Client: What surface does my antibody Fv cover on its target, an antibiotic biosynthesis monooxygenase family protein from Actinomycetes?

The target is: MRRRVVDEEEMPVVVFVNKLILTGSPEELEAAYAEVAEFMLTQPGLVRFQFVRSLEHPEVYFNIAEWEDKESLDRSLADPEFHARVSRVFPLIKGDPHVTTVIQRGAPAQV

The starting antibody is: VH: QVQLQQPGAELVKPGASVKLSCKASGYISEFDRIHWVKQRPGHGLEWIGEISPSSGITNYNEKIQKKATLTADKSSSTAFMQLSSLTSEDSAVYYCARENFFEYLDVWGAGTTVTVSS VL: DILLTQSPAILSVSPGERVSFSCRASQSIYRQLHWYQQRTNGSPRLLIKYASQLDSGIPSRFSGSGSGTDFTLSINSVESEDIANYYCQQFLALPVTFGSGTKLEIK

Computed backbone of the complex, before any changes:
Amino acid sequence: MRRRVVDEEEMPVVVFVNKLILTGSPEELEAAYAEVAEFMLTQPGLVRFQFVRSLEHPEVYFNIAEWEDKESLDRSLADPEFHARVSRVFPLIKGDPHVTTVIQRGAPAQV
Amino acid sequence: QVQLQQPGAELVKPGASVKLSCKASGYISEFDRIHWVKQRPGHGLEWIGEISPSSGITNYNEKIQKKATLTADKSSSTAFMQLSSLTSEDSAVYYCARENFFEYLDVWGAGTTVTVSS
Amino acid sequence: DILLTQSPAILSVSPGERVSFSCRASQSIYRQLHWYQQRTNGSPRLLIKYASQLDSGIPSRFSGSGSGTDFTLSINSVESEDIANYYCQQFLALPVTFGSGTKLEIK
Repeated sequence: MRRRVVDEEEMPVVVFVNKLILTGSPEELEAAYAEVAEFMLTQPGLVRFQFVRSLEHPEVYFNIAEWEDKESLDRSLADPEFHARVSRVFPLIKGDPHVTTVIQRGAPAQV
Repeated sequence: QVQLQQPGAELVKPGASVKLSCKASGYISEFDRIHWVKQRPGHGLEWIGEISPSSGITNYNEKIQKKATLTADKSSSTAFMQLSSLTSEDSAVYYCARENFFEYLDVWGAGTTVTVSS
Repeated sequence: DILLTQSPAILSVSPGERVSFSCRASQSIYRQLHWYQQRTNGSPRLLIKYASQLDSGIPSRFSGSGSGTDFTLSINSVESEDIANYYCQQFLALPVTFGSGTKLEIK
């Protein structure tokens, strides 16, 4: 039986993980976040993202975003357009952002 | 519990340059940015620019004559602003302030008073 | 640039009075307006973030309201330690801009 682990050269350098606790309207948050995501999708170095909501705790959201490297993330976070868009999100949430490295990645052998 | 430490005063001659320091004590997040704000005697607050100490990325106030160059040293948790070609118009108090990830200035230094003597 | 207009330039009140500070933006800035206090010979101190959110450690006599273009900082019972200049600041767009300030005096 052979197991396939994605080698380090194919893994994203950094993963941005932010836990958001909603303090406002979920509809307003999701709309404001969509505008942030629209900007981020144009940014060099973004691999993919998921903006997800806890099934059990509907006030809890996560943004999970994979970036090719730390420099690409830093450049996008420093962009004035990011500031303008994300500033509409921040009054609606309490956040806990982390930039992380990938320790292990995998996929089932029979994908 | 972050504090920003600035030297109290700098006396400089017209035409010279000065490098102002802003040393953070306590934890500085990789998301934090250091802003620089000018206040002339009897005047309000004027934004100069910002720097991310973790990345070195800067943004400057494009609406004023650029006299400032912002740098940072991660190993010493210190941000710097170099002011060049000084004139009497540059005599002011210069504050540094920490912007957190949520984009507000929650910690301010005591300011450095720069006096450009004629 | 987003211009912030503060009025009046000077407020002169008696201890215990309610006072309100006005800040008007030249265009909508949603809730992206912060308030700072600066005492004589002091550095600015954050009071209110995002128009209405009181910063940690700020006395509850301070409050903020507004959105869009019109914003208000209020002190419901002025104390002598509140003698200061008060500045509004927007962070929606670069350059960051501050209002010209309102000085609070005790008569």

Consultant: It covers a helical stretch from Lys70 to Pro91 and nearby strand residues, including Phe16 and Gly95 to Val99. Numbering is sequential along each chain; residues marked heavy or light are the antibody's, and all others are the target's. These structures and outcomes are computed predictions, with no binding measurements behind them.

Client: Taking that design as the baseline, is the heavy E99T/light L92D mutant predicted to be the better binder?

Consultant: Yes, predicted better, so it becomes the baseline. Heavy Glu99 only grazes His83, and threonine makes no lasting contact. Light Leu92 rests against Ala84, while aspartate just brushes that area. Light Phe91 gains a backbone hydrogen bond to His83, though heavy Arg33 loses its bond to Leu77's backbone. The benefit may be indirect.

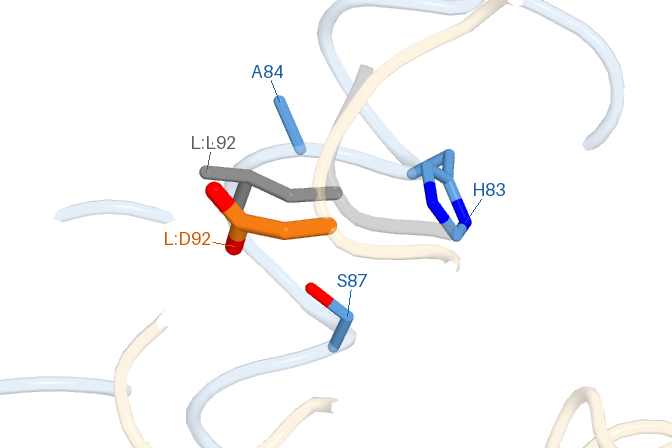
Light L92D near His83, Ala84 and Ser87, with the old side chain gray, the new one orange and target residues blue. Each close-up shows one of several predicted models, with close polar atoms joined by dashes; a bond that most other predictions lack is treated as absent in the text.

Client: Does heavy E103I/light Y30F improve predicted binding?

Consultant: No, it makes predicted binding worse. In CDR-H3, isoleucine keeps heavy Glu103's contact with His83 and Phe90 but cannot hydrogen-bond to the histidine. Light Phe30 stays against Arg88 and adds Pro91. The missing bond is the likelier cost.

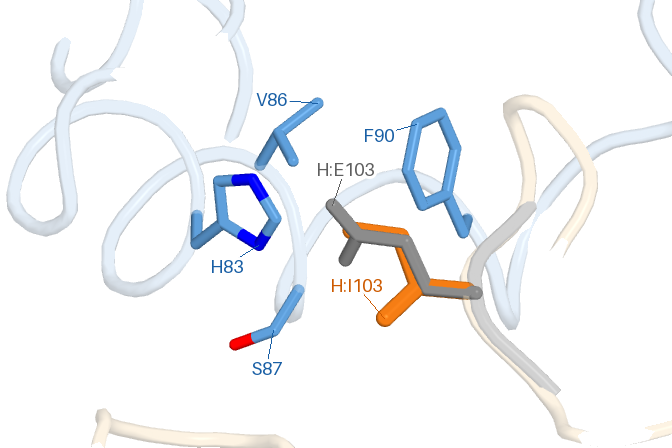
Heavy E103I beside His83, Val86, Ser87 and Phe90.

Client: Would heavy F101D/E103D be expected to bind less well than the baseline?

Consultant: Yes, less well in the prediction. Heavy Phe101 nestles among Phe16, Phe90 and Pro97, a nonpolar patch that aspartate hardly reaches. The shorter heavy Asp103 keeps the His83 bond but loses Phe90. Charge seems a poor replacement for that packing.

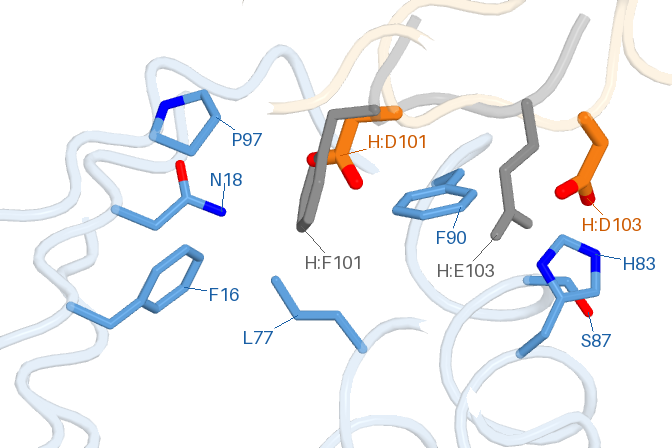
Heavy F101D/E103D with Phe16, His83, Phe90 and Pro97.

Client: Give me the expected outcome of heavy F102Y/light Y30F.

Consultant: Likely comparable to the baseline, which stays. Heavy Phe102 lies against Phe90, Gly95 and Pro97; tyrosine instead meets Phe82 and His83 and hydrogen-bonds to Leu77's backbone. Light Phe30 keeps Arg88. One set of contacts may simply offset the other.

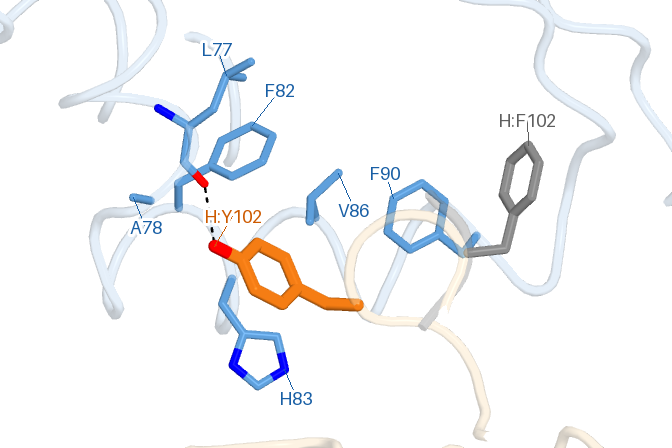
Heavy F102Y near Leu77, Phe82, His83 and Phe90, with the old binder laid onto the new pose.

Client: What's the predicted outcome of heavy F101T/F102W with light R31A?

Consultant: A reduction in predicted binding. Heavy Trp102 reaches Leu77, Phe82 and Phe90 and bonds to Leu77's backbone, but heavy Thr101 only skims Phe90. Light Ala31 gives up arginine's salt bridge to Glu28 and its Pro91 contact. The larger ring apparently cannot cover those losses.

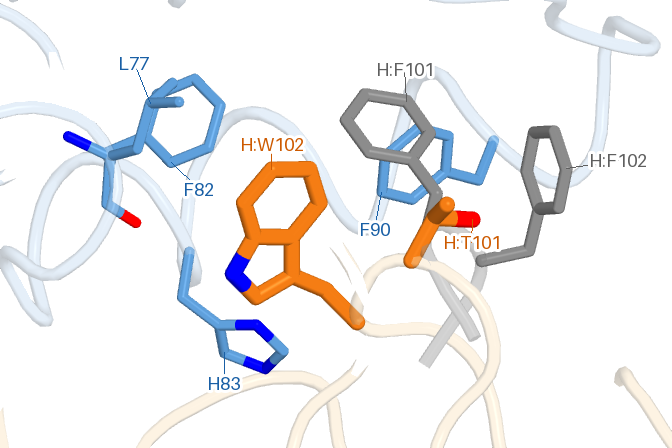
Heavy F101T/F102W near Leu77, Phe82, His83 and Phe90, with the old binder laid onto the new pose.

Client: Is heavy F102I/E103Y with light F91T predicted to bind better?

Consultant: No, predicted worse. Heavy Ile102 retains only Phe90, and heavy Tyr103 bonds to His83 but leaves Phe90. With threonine at light 91, the backbone bond to His83 disappears. Heavy Phe101 also slips off Phe16, so no single substitution can be blamed.

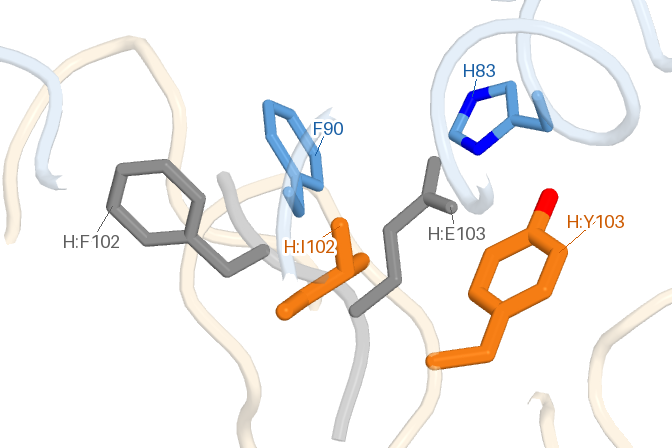
Heavy F102I/E103Y beside His83 and Phe90, with the old binder laid onto the new pose.

Client: Does heavy F31W/N59G/F101Y improve predicted binding?

Consultant: No, it is predicted to be far worse. In CDR-H1, heavy Phe31 touches Phe16, Leu77, Pro97, His98 and Val99; tryptophan loses His98 but bonds to Pro97's backbone. Heavy Gly59 drops asparagine's bond to Ala78's backbone, and heavy Tyr101 loses Phe16. Larger, more polar rings may fit this patch poorly, though the lost bond could matter too.

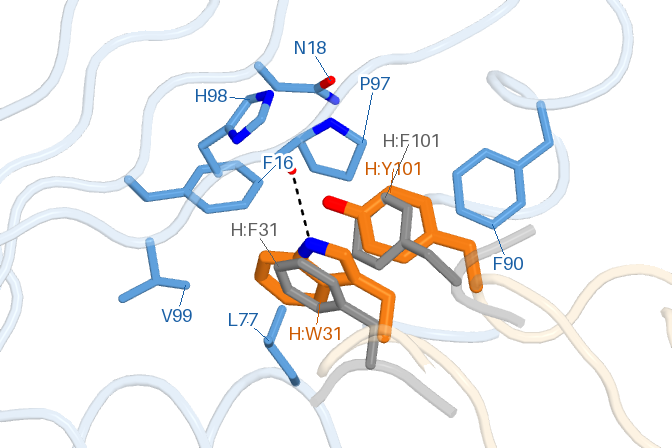
Heavy F31W/F101Y with Phe16, Leu77, Phe90, Pro97, His98 and Val99.

Client: Would heavy E103Q with light D92G/V96L be expected to bind less well?

Consultant: No, it is predicted to bind better, and all these substitutions enter the baseline. Heavy Gln103 keeps the His83 bond and Phe90 contact without glutamate's charge. Light Gly92 is as marginal a contact as aspartate, and light 96 has no stable contact either way. Shedding negative charge may help, but the contacts don't explain the gain.

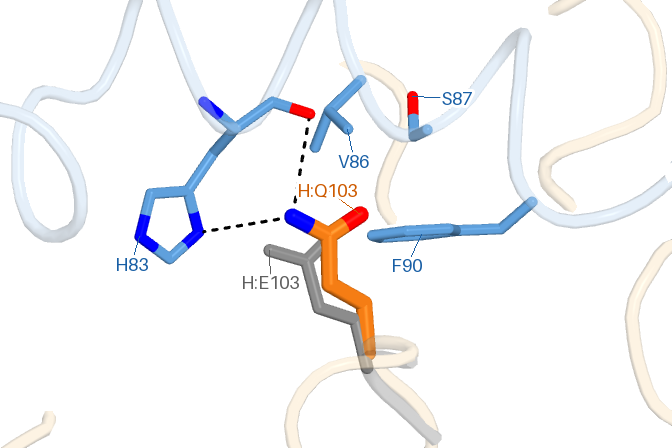
Heavy E103Q beside His83, Val86, Ser87 and Phe90.

Client: What should I expect from heavy F101S/F102S with light Y50Q?

Consultant: Likely impaired relative to the baseline, by a large margin. The serines scarcely reach Phe90, whereas the phenylalanines together cover it along with Phe16, Phe82, Gly95 and Pro97. Light Gln50 keeps Pro91 but loses tyrosine's contact with Phe90. Stripping the rings from around Phe90 probably removes much of the buried nonpolar surface.

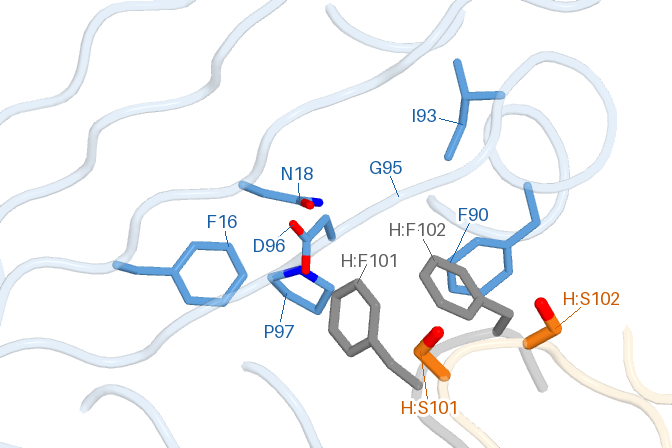
Heavy F101S/F102S with Phe16, Phe90, Gly95 and Pro97.

Client: What's the predicted outcome of heavy S52F/light Y30F?

Consultant: A predicted improvement, and the pair joins the baseline. In CDR-H2, heavy Phe52 reaches Ala78, where serine makes no regular contact. Light Phe30 extends from Arg88 to Pro91 and Leu92. Heavy Asn59 gains Pro80, while light Gln32 loses its bond to Ser87's backbone. Added nonpolar contact plausibly helps, but light Y30F also appears in worse and neutral mutants, so it can't claim the credit.

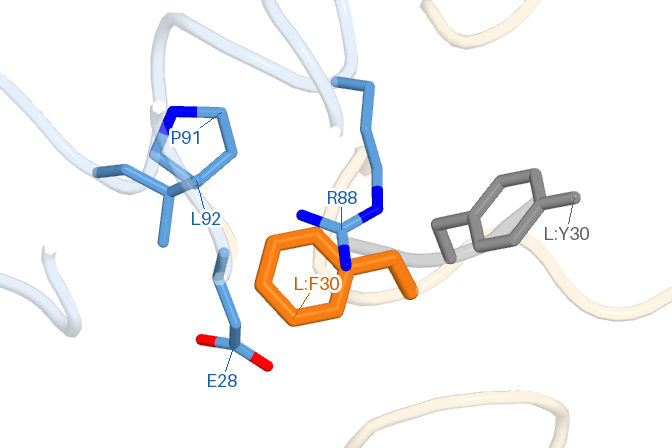
Light Y30F near Glu28, Arg88, Pro91 and Leu92.

Client: Is heavy F102A/light Q53Y predicted to be the better binder?

Consultant: No, predicted worse. Heavy Ala102 loses Gly95 and Pro97 and only grazes Phe90. Light Tyr53 trades glutamine's faint Pro91 contact for a hydrogen bond to Thr23. That bond, with another from heavy Arg33 to His83, seems not to repay the missing ring.

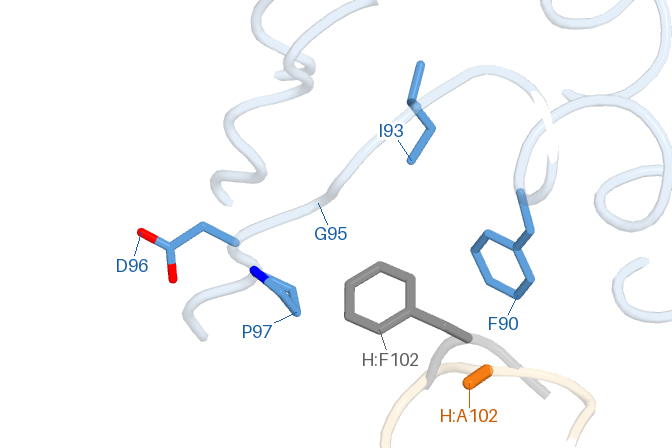
Heavy F102A with Phe90, Gly95 and Pro97.

Client: Does light R31W/Q32D improve predicted binding?

Consultant: No, it weakens it in the prediction. In CDR-L1, light Trp31 touches Pro91 just as arginine does. Light Asp32 stays against Ser87 but loses glutamine's hydrogen bond, perhaps because it is shorter. Heavy Gln103 and light Phe91 also lose Ser87, suggesting a looser hold on this helix.

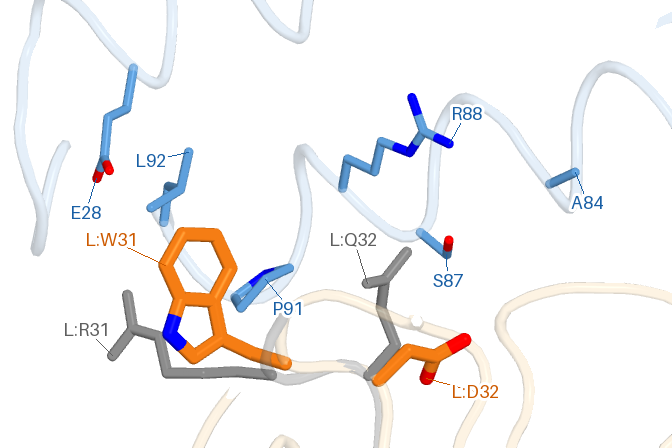
Light R31W/Q32D near Glu28, Ser87, Arg88 and Pro91.

Client: Would heavy F31P/Q103T be expected to bind less well?

Consultant: Yes, far less well by prediction. Heavy Pro31 keeps only Val99 from the phenylalanine's broad footprint. Heavy Thr103 retains Phe90 but loses Ser87 and glutamine's bonds to His83's side chain and backbone. Both replacements look too short, and proline may also distort its loop.

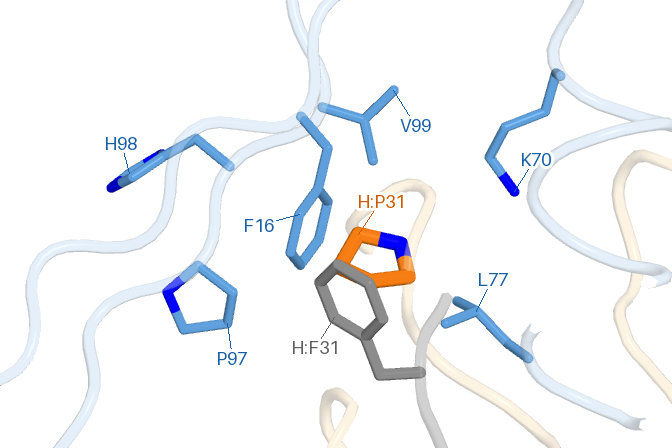
Heavy F31P with Phe16, Leu77, Pro97, His98 and Val99.

Client: Give me the expected outcome of heavy F101N/light F30L.

Consultant: Likely much impaired relative to the baseline. Heavy Asn101 holds Pro97 but leaves Phe16, Phe82 and Phe90, and neighboring heavy Phe102 loses Gly95 and Pro97. Light Leu30 merely brushes Arg88, losing Pro91 and Leu92. The ring at heavy 101 may therefore also help position its neighbor.

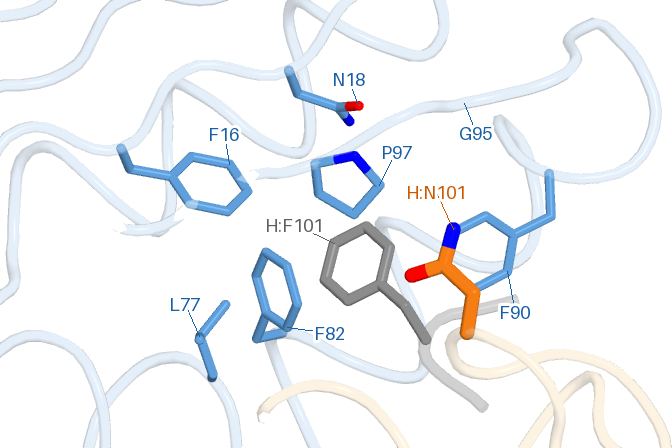
Heavy F101N with Phe16, Phe82, Phe90 and Pro97.

Client: What's the predicted outcome of light F30L/Y50Q/G92H?

Consultant: A large predicted reduction. Light Leu30 keeps only Arg88, and light Gln50 again loses Phe90. Light His92 hydrogen-bonds to Ser87, as glycine's backbone does, but light Gln32 and heavy Gln103 lose their hold on that serine. Losing the rings around Phe90 and Pro91 is a plausible cause, as is crowding by histidine.

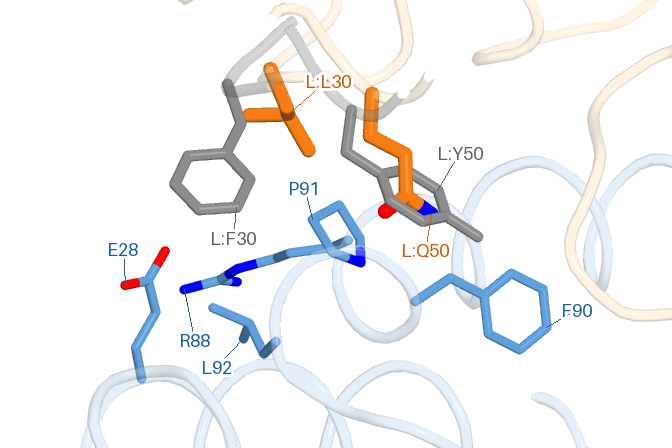
Light F30L/Y50Q near Arg88, Phe90, Pro91 and Leu92.

Client: Which design comes out best overall?

Consultant: The one carrying heavy S52F/E99T/E103Q and light Y30F/L92G/V96L. It is predicted to bind far better than the start, with a confidently modelled interface.

Its sequence is: VH: QVQLQQPGAELVKPGASVKLSCKASGYISEFDRIHWVKQRPGHGLEWIGEIFPSSGITNYNEKIQKKATLTADKSSSTAFMQLSSLTSEDSAVYYCARTNFFQYLDVWGAGTTVTVSS VL: DILLTQSPAILSVSPGERVSFSCRASQSIFRQLHWYQQRTNGSPRLLIKYASQLDSGIPSRFSGSGSGTDFTLSINSVESEDIANYYCQQFGALPLTFGSGTKLEIK

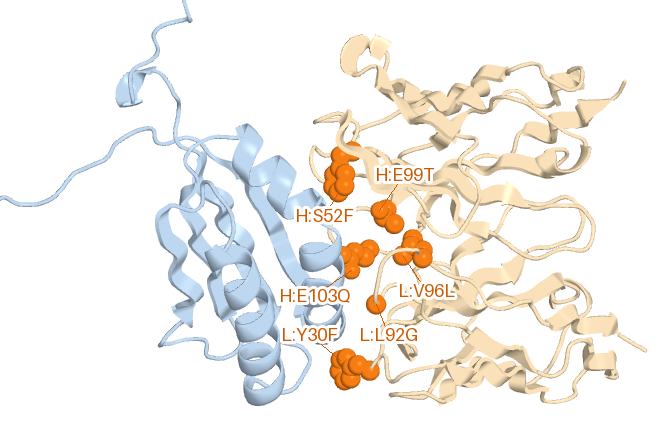
The final complex, with the target pale blue, the binder pale orange and side chains that differ from the start as orange spheres.

Client: So what does this target want from a binder?

Consultant: The predictions favor aromatic rings over its nonpolar surface, though every mutant combines substitutions, so individual roles are inferred. Phenylalanines at heavy 31 and 101 cover Phe16 and Pro97, and every mutant replacing either fares worse. Phe90 is flanked by heavy Phe101, heavy Phe102 and light Tyr50; tyrosine at heavy 102 appears tolerable. At the edges, heavy Phe52 suits Ala78, and light Phe30 suits Arg88, Pro91 and Leu92.

Along the helices, the predictions favor well-placed hydrogen bonds: heavy Gln103 to His83, light Gln32 and the backbone of light Gly92 to Ser87, and heavy Asn59 to Ala78's backbone. They argue against small or polar replacements for the central rings, enlarging heavy 31, shortening the glutamines, and trading broad nonpolar contact for a stray hydrogen bond.